The target is 2,4-dihydroxyhept-2-ene-1,7-dioic acid aldolase from Rhodobacterales, possibly a single domain of it: MTMTQTGTFRTPNASRYLQQLCKHFEHKIAVDYDDRKGKAALPSGEATLAASDEALTVTVSAEDDPGLERARFIVDDHLKRFAFREDCQGMDWRAD

The starting antibody Fv, numbered sequentially along each chain: VH: QVQLQESGPGLVKPSETLSLTCTVSGGSISGYSWSWIRQPPGKGLEWIGYIYSNGYTNYNPSLKSRVTISVDTSKKQFSLKLSSVTAADTAVYYCARGEDLFDYPGFDIWGQGTMVTVSS VL: QSALTQPASVSGSPGQSITISCTGTSSDGVSLNLVSWYQQHPGKAPKFMIYDVSKRPSGVSNRFSGSKSGNTASLTISGLQAEDEADYYCSSITRNGQYAFGGGTKLTVL

This is the structural model for those sequences.
Amino acid sequence: MTMTQTGTFRTPNASRYLQQLCKHFEHKIAVDYDDRKGKAALPSGEATLAASDEALTVTVSAEDDPGLERARFIVDDHLKRFAFREDCQGMDWRAD
Amino acid sequence: QVQLQESGPGLVKPSETLSLTCTVSGGSISGYSWSWIRQPPGKGLEWIGYIYSNGYTNYNPSLKSRVTISVDTSKKQFSLKLSSVTAADTAVYYCARGEDLFDYPGFDIWGQGTMVTVSS
Amino acid sequence: QSALTQPASVSGSPGQSITISCTGTSSDGVSLNLVSWYQQHPGKAPKFMIYDVSKRPSGVSNRFSGSKSGNTASLTISGLQAEDEADYYCSSITRNGQYAFGGGTKLTVL
């Protein structure tokens, strides 16, 4: 059973972060992206990314809770690294 | 084979700054987190902090006010400065790499450790 | 004071199995789904033994296994051998990306 969870980070720089995340991920996994949308084959399952003028949105997927937590960790850790000048503390993850 | 080696003074006076360097050989520094971890004699492991190659740092909250970790990617080195040391900072200091499984949290490669004594 | 609690010591006889527990507290936000385990012999650096709760790095004996139930992760060593006598640490990460180690467990092989 595939589980998903969606996180949001409000920023005027969402497209830059989407591209930075996807560019970094493509060294390790299959990724397909442009300046507004992305897909990345994380170890736990596919993640999708979307950038608007106001926010970065990421949906992660996994087959179980441990996988979903790992997916959130991967995204949050990398986003905090790329967006540290905005004091990013990770995404705001919704319960799904 | 990736190897890590700590270097720096083994004796530091109270109130001074402890300064250590970790040299990475046999691999890439980018794409990993690089940690400092310490162990007082006869006691457990304490994570100090890490640095990523772009300069992002994350520190143990209990030490954050005294810790600076930096990286020199051209020399494949990262460093620790711990200010205002006391006898409580006497420990073996390790450098360590985060696991190469897409920034998996954990420490897959460790240096040998270097003993630092804080004493008058 | 550690966000991960381990027993101070455990003991077992050669050939038997022992289990070392690592219990988290929800107040510190430490994830038990991302637990790793380390073995440390006296005077040596820790050795990476288990990650992601139950996965073994290449070169680690299958006598070492990890599991999780509720708020407790466990390291099990089967077929206990004299060289397993060491200190064992669990570790995991908070939501803020900050690592924590358990206090360590001394394993004595009798």

All structures and outcomes below are model predictions, and none has been checked by experiment.

## Trial 1: heavy-chain 56, light-chain 33

Threonine in place of heavy-chain Tyr56, with lysine in place of light-chain Asn33, ranks lower than the starting design, which remains the reference. Tyr56 rests against the target's Lys80, Arg81 and Phe84, a surface that threonine is probably too short to cover. Asn33 meets target Pro66 and hydrogen-bonds to Glu69. The variant has no reliable pose, and either change could be responsible.

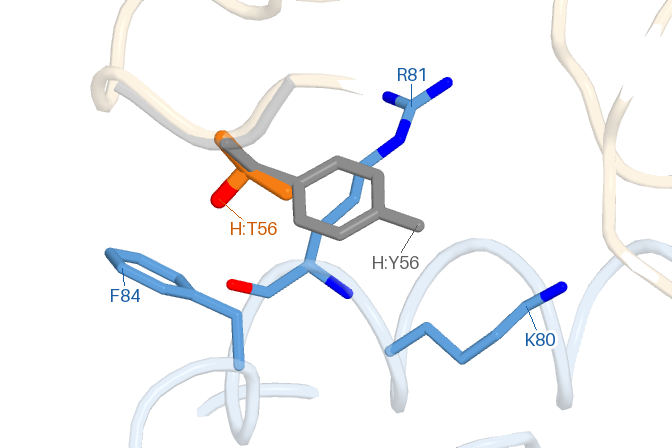
Threonine (orange) in place of heavy-chain Tyr56 (gray), overlaid on the reference pose beside target Lys80, Arg81 and Phe84 (blue). Only one of the repeated predictions is pictured each time, with dashes for its possible hydrogen bonds; some don't hold up in repeat predictions, and the text doesn't count them.

## Trial 2: heavy-chain 33, light-chain 34 and 96

Glutamate in place of heavy-chain Ser33, plus arginine in place of both light-chain Leu34 and Asn96, is computed to be unfavorable. In the reference, Ser33 grazes target Arg81, Leu34 lies against Phe73, and the Asn96 backbone hydrogen-bonds to Lys80. The new arginines could bring positive charge near target Arg70 and Lys80, though the variant's placement is too uncertain to confirm any repulsion.

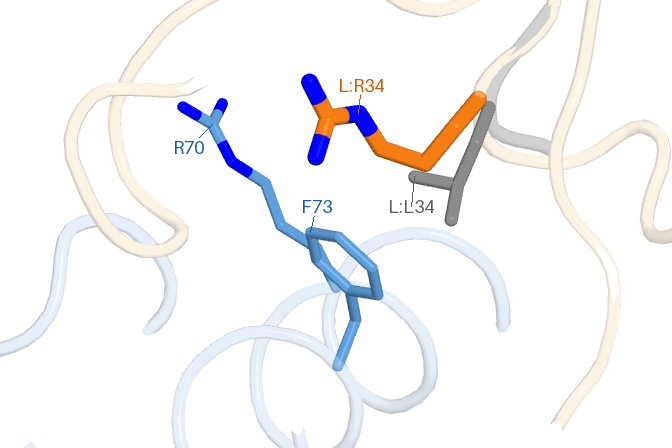
Arginine in place of light-chain Leu34, overlaid on the reference pose near target Arg70 and Phe73.

## Trial 3: heavy-chain 101

Tyrosine in place of heavy-chain Leu101 is predicted to stabilize the complex and becomes the reference. Leucine contributes a backbone hydrogen bond to target Arg70, whereas tyrosine leans on Lys28, whose long aliphatic stem suits a ring. Heavy-chain Asp100 also gains a salt bridge to target Arg81, while light-chain Ser31 loses its hydrogen bond to Glu69. The benefit may therefore come partly from a resettled interface.

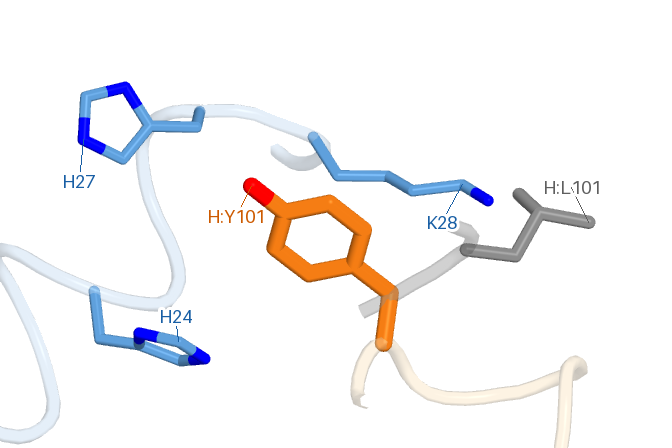
Tyrosine in place of heavy-chain Leu101, with the old binder overlaid on the new pose near target His24, His27 and Lys28.

## Trial 4: heavy-chain 31, light-chain 97

With arginine in place of heavy-chain Gly31 and phenylalanine in place of light-chain Gly97, the design ranks much higher, and both changes carry forward. Gly97 only skims target Phe73 and Asp77, but the new ring covers Phe73, Asp76, Asp77 and Lys80, apparently filling empty space along that helix. Position 31 trades a faint contact with target His24 for faint ones with His27 and Arg81. Phe97 looks like the larger contributor, although it is not tested alone.

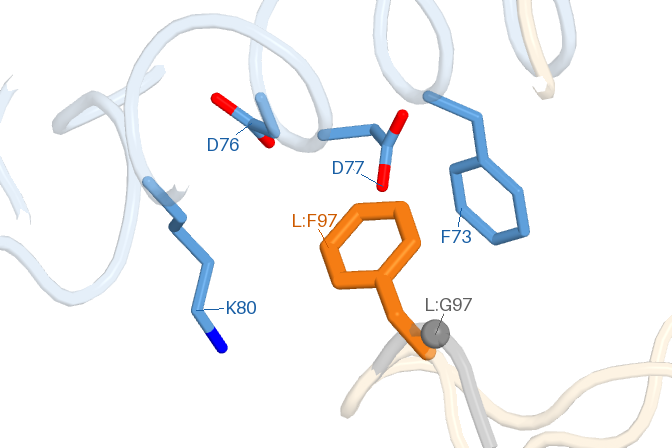
Phenylalanine in place of light-chain Gly97, with target Phe73, Asp76, Asp77 and Lys80.

## Trial 5: heavy-chain 104, light-chain 52

Threonine in place of heavy-chain Tyr104 and lysine in place of light-chain Asp52 are together predicted to destabilize the complex severely. Asp52 forms a salt bridge with target Arg70, which Tyr104 only brushes. No dependable pose emerges, but swapping an attractive charge for a repulsive one is a plausible cause.

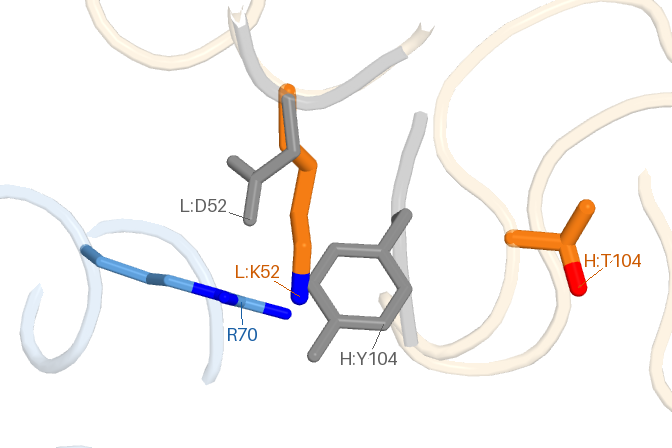
Threonine in place of heavy-chain Tyr104 and lysine in place of light-chain Asp52, overlaid on the reference pose near target Arg70.

## Trial 6: light-chain 95

Serine in place of light-chain Arg95 is computed to be roughly neutral, so the reference stays. Both residues make only glancing contact with target Phe73, suggesting that arginine's length and charge add little here.

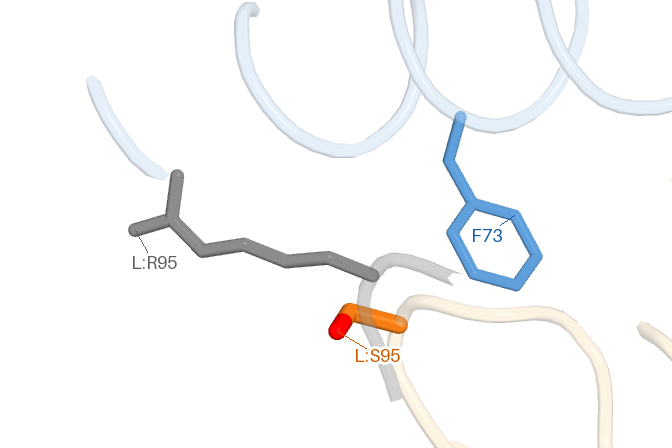
Serine in place of light-chain Arg95, beside target Phe73.

## Trial 7: heavy-chain 101 and 102, light-chain 95

Leucine in place of heavy-chain Tyr101, isoleucine in place of heavy-chain Phe102 and serine in place of light-chain Arg95 rank higher together and give the new reference. Tyr101 has no persistent target contact in the outgoing reference, while the restored leucine nestles against Phe73, Ile74 and Asp77.

Ile102 keeps phenylalanine's contacts with the largely hydrophobic target pocket of Phe25, Lys28, Ile29, Pro43 and Ile74, giving up Leu42 and a backbone hydrogen bond to Arg70. Ser95 now sits against target Phe73, and heavy-chain Asp103 against Lys28. The smaller residue at 102 may let Leu101 settle in, so the best choice at 101 seems to depend on its surroundings.

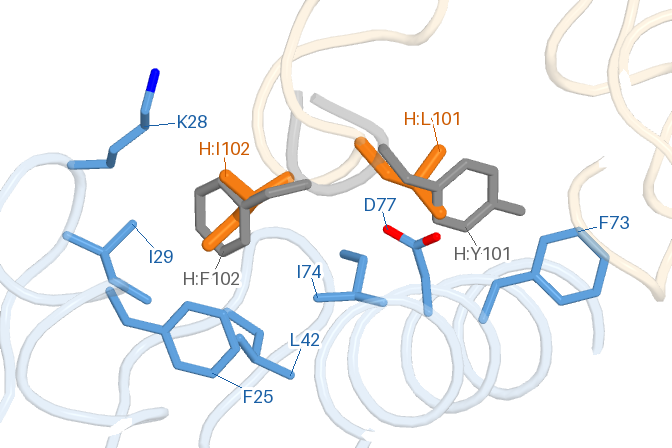
Isoleucine in place of heavy-chain Phe102 and leucine in place of Tyr101, with target Phe25, Lys28, Ile29, Leu42, Phe73, Ile74 and Asp77.

## Trial 8: heavy-chain 52 and 102

Histidine in place of heavy-chain Tyr52, with arginine in place of heavy-chain Ile102, is computed to be strongly unfavorable. Tyr52 both lies against target Arg81 and hydrogen-bonds to it, which the shorter histidine may not manage. Arginine would push a positive charge into the greasy pocket beside target Lys28. Both explanations are inferences, since the variant cannot be placed reliably.

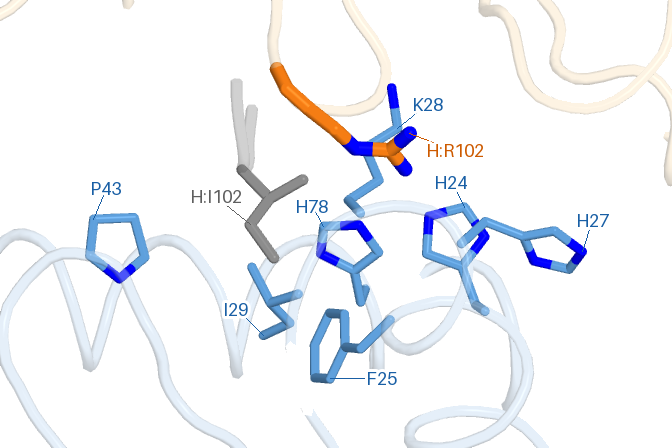
Arginine in place of heavy-chain Ile102, overlaid on the reference pose near target Phe25, Lys28, Ile29 and Pro43.

## Trial 9: heavy-chain 31 and 102, light-chain 30

A variant with glycine in place of heavy-chain Arg31, tyrosine in place of heavy-chain Ile102 and threonine in place of light-chain Val30 ranks far lower. In the current reference, Arg31 lies against target His24 and His27 and hydrogen-bonds to His27; glycine keeps none of this. Neither residue at light-chain 30 engages the target consistently.

Tyr102 stays at the pocket but loses target Phe25. Heavy-chain Tyr52 also loses its hydrogen bond to Arg81, Leu101 its packing on Ile74, and Asp103 its packing on Lys28. The bulkier, hydroxyl-bearing ring may be unseating the loop.

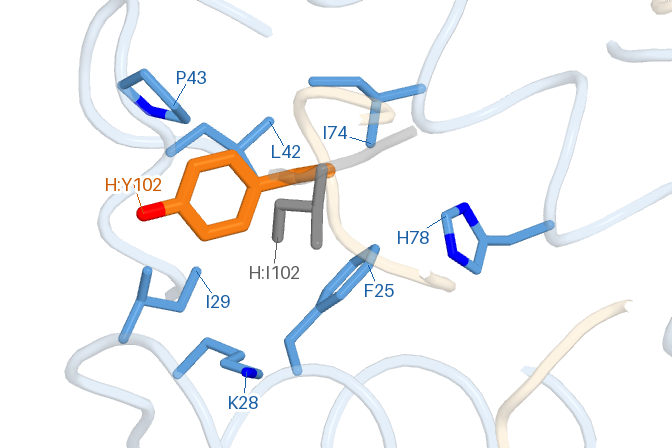
Tyrosine in place of heavy-chain Ile102, with target Phe25, Lys28, Ile29, Pro43 and Ile74.

## Trial 10: heavy-chain 31 and 103, light-chain 96

Serine in place of heavy-chain Arg31, glutamine in place of heavy-chain Asp103 and glutamate in place of light-chain Asn96 rank about level with the reference and are not kept. Ser31 retains just a light touch on target His24. Gln103 preserves the packing on Lys28 and the backbone hydrogen bond to Arg70, but loses the Lys28 salt bridge. Heavy-chain Glu99 now pairs with that lysine, and Glu96 turns a marginal contact with target Lys80 into a salt bridge. Gains and losses may cancel.

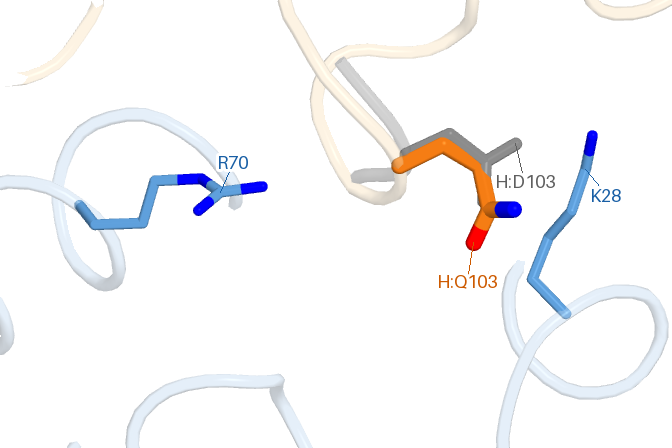
Glutamine in place of heavy-chain Asp103, with target Lys28 and Arg70.

## Trial 11: heavy-chain 100 and 104, light-chain 97

Glutamate in place of heavy-chain Asp100, valine in place of heavy-chain Tyr104 and tryptophan in place of light-chain Phe97 are predicted to destabilize the complex greatly. Asp100 hydrogen-bonds to target His24 and His78 and pairs with Arg81, a network that an extra methylene could misalign. Tryptophan may overfill Phe97's spot by target Phe73, while Tyr104 has little direct contact to lose. Without a trustworthy pose, the cause stays open.

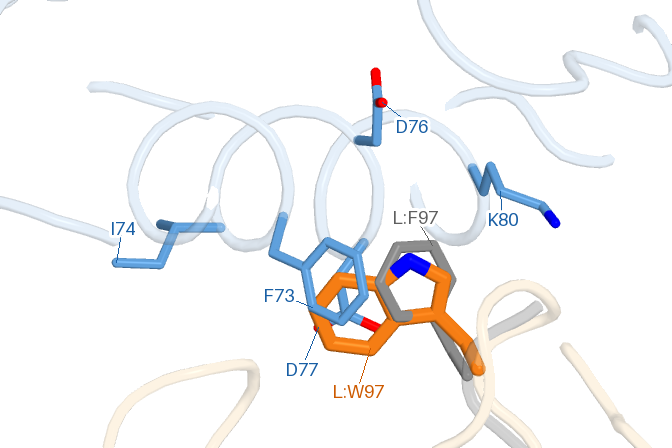
Tryptophan in place of light-chain Phe97, overlaid on the reference pose near target Phe73, Asp76, Asp77 and Lys80.

## Trial 12: heavy-chain 56

Isoleucine in place of heavy-chain Tyr56 ranks much lower. The tyrosine lies against target Arg81 and Phe84, and this change alone leaves the model unable to settle on a pose. Hydrophobicity is apparently not enough: a broad, flat ring probably matches the arginine and the target's own ring better than a branched chain does.

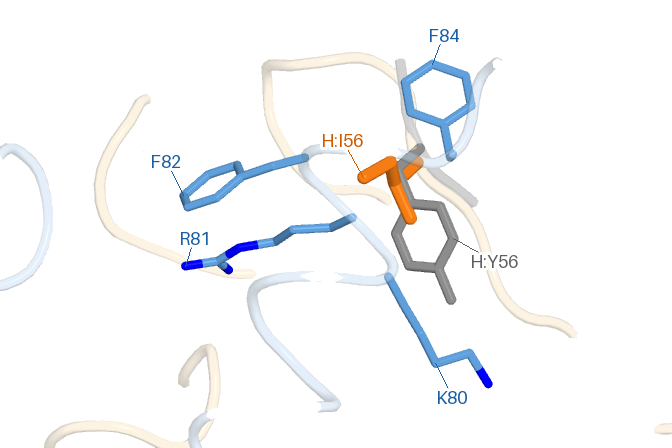
Isoleucine in place of heavy-chain Tyr56, overlaid on the reference pose near target Lys80, Arg81, Phe82 and Phe84.

## Trial 13: heavy-chain 102, 103 and 107

On the heavy chain, phenylalanine in place of Ile102, glutamine in place of Asp103 and leucine in place of Phe107 are computed to be unfavorable. Phe102 reaches the same pocket residues as isoleucine, but Leu101 loses target Ile74, as it does beside Tyr102, hinting that a ring crowds its neighbor. Gln103 again gives up the salt bridge to target Lys28, and heavy-chain Asp100 gains packing on His78. Position 107 has no lasting target contact either way, so any effect there is probably indirect.

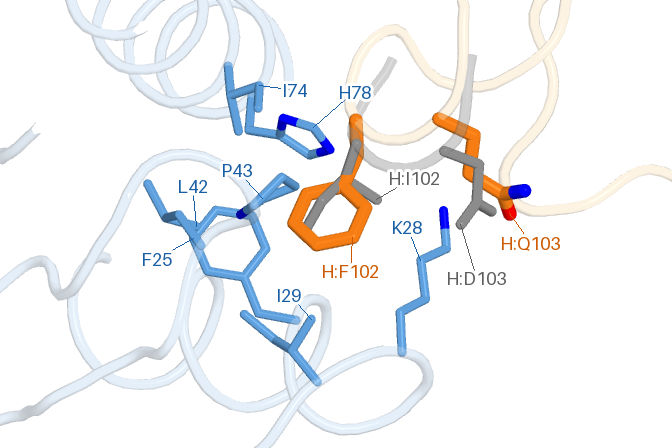
Phenylalanine in place of heavy-chain Ile102 and glutamine in place of Asp103, with target Phe25, Lys28, Ile29, Pro43 and Ile74.

## Trial 14: heavy-chain 56 and 101

With glutamate in place of heavy-chain Tyr56 and phenylalanine in place of heavy-chain Leu101, the complex is predicted to be far less stable. Glutamate could in principle pair with target Arg81, but it removes the ring that also meets Phe84. Phenylalanine may not fit leucine's niche among target Phe73, Ile74 and Asp77. The pose is unresolved, and losing Tyr56 might suffice to explain the result.

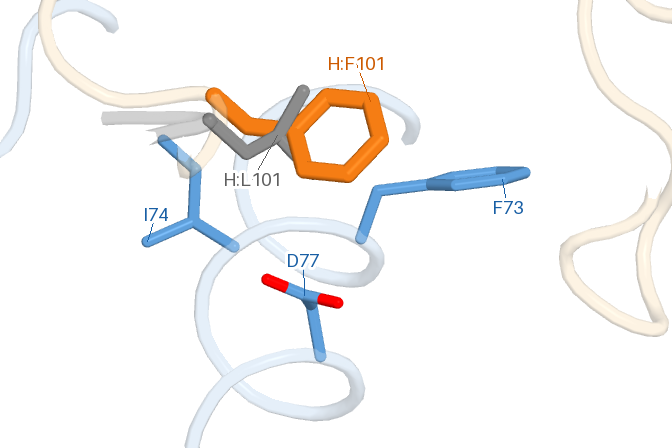
Phenylalanine in place of heavy-chain Leu101, with target Phe73, Ile74 and Asp77.

## Trial 15: heavy-chain 56, light-chain 97

Histidine in place of heavy-chain Tyr56, together with tryptophan in place of light-chain Phe97, is computed to be highly unfavorable. Histidine offers target Arg81 and Phe84 a smaller, more polar ring, while tryptophan needs more room along the Phe73 helix. Ring size may matter at both sites, but no credible pose is available to show it.

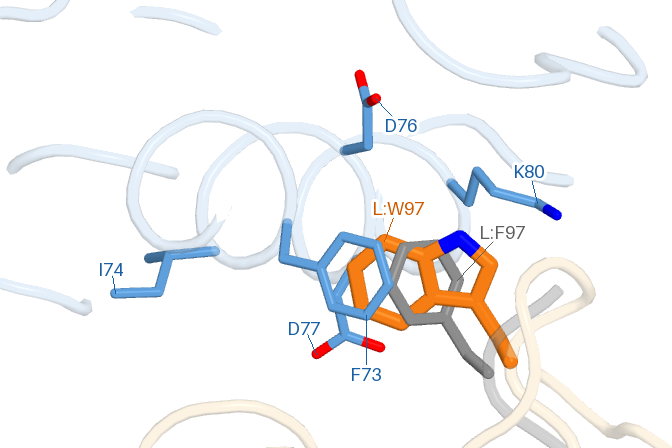
Tryptophan in place of light-chain Phe97, overlaid on the reference pose beside target Phe73, Ile74, Asp76, Asp77 and Lys80.

## Trial 16: heavy-chain 102, light-chain 93 and 96

Asparagine in place of heavy-chain Ile102, methionine in place of light-chain Ile93 and phenylalanine in place of light-chain Asn96 rank far below the reference. Asparagine would put a polar amide in the hydrophobic pocket, a likely cost. Ile93 rests on target Phe73 and Asn96 only grazes Lys80; what their replacements do is unclear because the variant's position is uncertain.

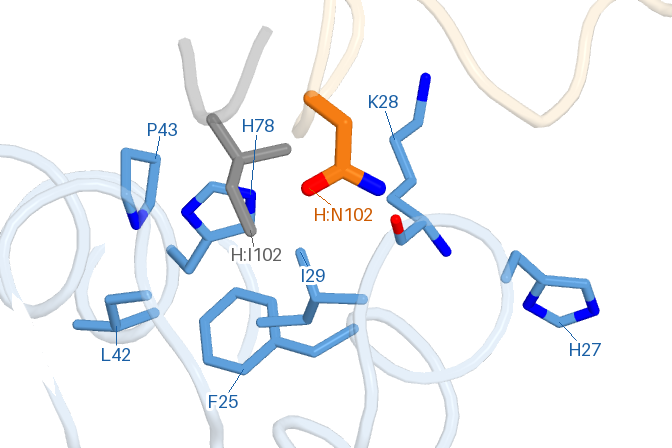
Asparagine in place of heavy-chain Ile102, overlaid on the reference pose near target Phe25, Lys28, Ile29, Leu42 and Pro43.

## What the predictions favor

The best design is the one from trial 7, which ranks far higher than the start and has a confidently modelled interface. It carries heavy-chain Arg31 and Ile102 and light-chain Ser95 and Phe97, with heavy-chain 101 back at leucine.

Its sequence: VH: QVQLQESGPGLVKPSETLSLTCTVSGGSISRYSWSWIRQPPGKGLEWIGYIYSNGYTNYNPSLKSRVTISVDTSKKQFSLKLSSVTAADTAVYYCARGEDLIDYPGFDIWGQGTMVTVSS VL: QSALTQPASVSGSPGQSITISCTGTSSDGVSLNLVSWYQQHPGKAPKFMIYDVSKRPSGVSNRFSGSKSGNTASLTISGLQAEDEADYYCSSITSNFQYAFGGGTKLTVL

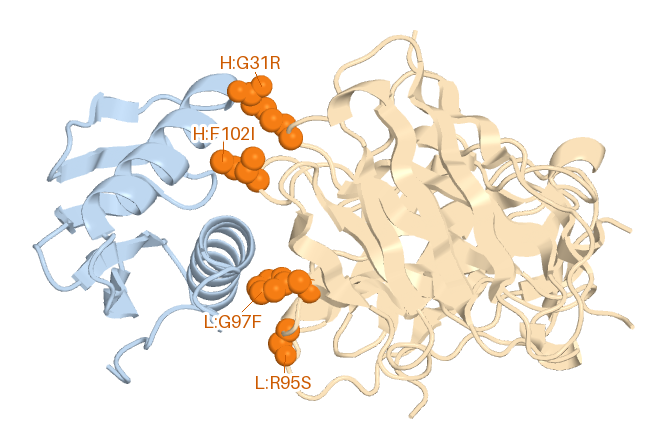
The final complex, with the target pale blue, the binder pale orange and side chains that differ from the start as orange spheres.

The predictions favor compact hydrophobic residues at heavy-chain 101 and 102, with leucine against target Phe73 and Ile74 and isoleucine in the pocket by Phe25, Ile29 and Pro43. Target Phe73 is further surrounded by light-chain Leu34, Ile93, Ser95 and Phe97. Tyrosine at heavy-chain 56, against target Arg81 and Phe84, has the most direct support, and heavy-chain Tyr52 also engages Arg81.

Around this core, the favored design meets the target's positive charges with aspartates: heavy-chain Asp100 for Arg81, heavy-chain Asp103 for Lys28 and light-chain Asp52 for Arg70. Heavy-chain 31 and 103 and light-chain 95 and 96 appear to allow some variation.

The changes to avoid are replacing heavy-chain Tyr56, putting polar or charged residues at heavy-chain 102, enlarging light-chain Phe97 to tryptophan and adding positive charge near target Arg70. Apart from Tyr56, those cautions rest on combined changes and are less certain.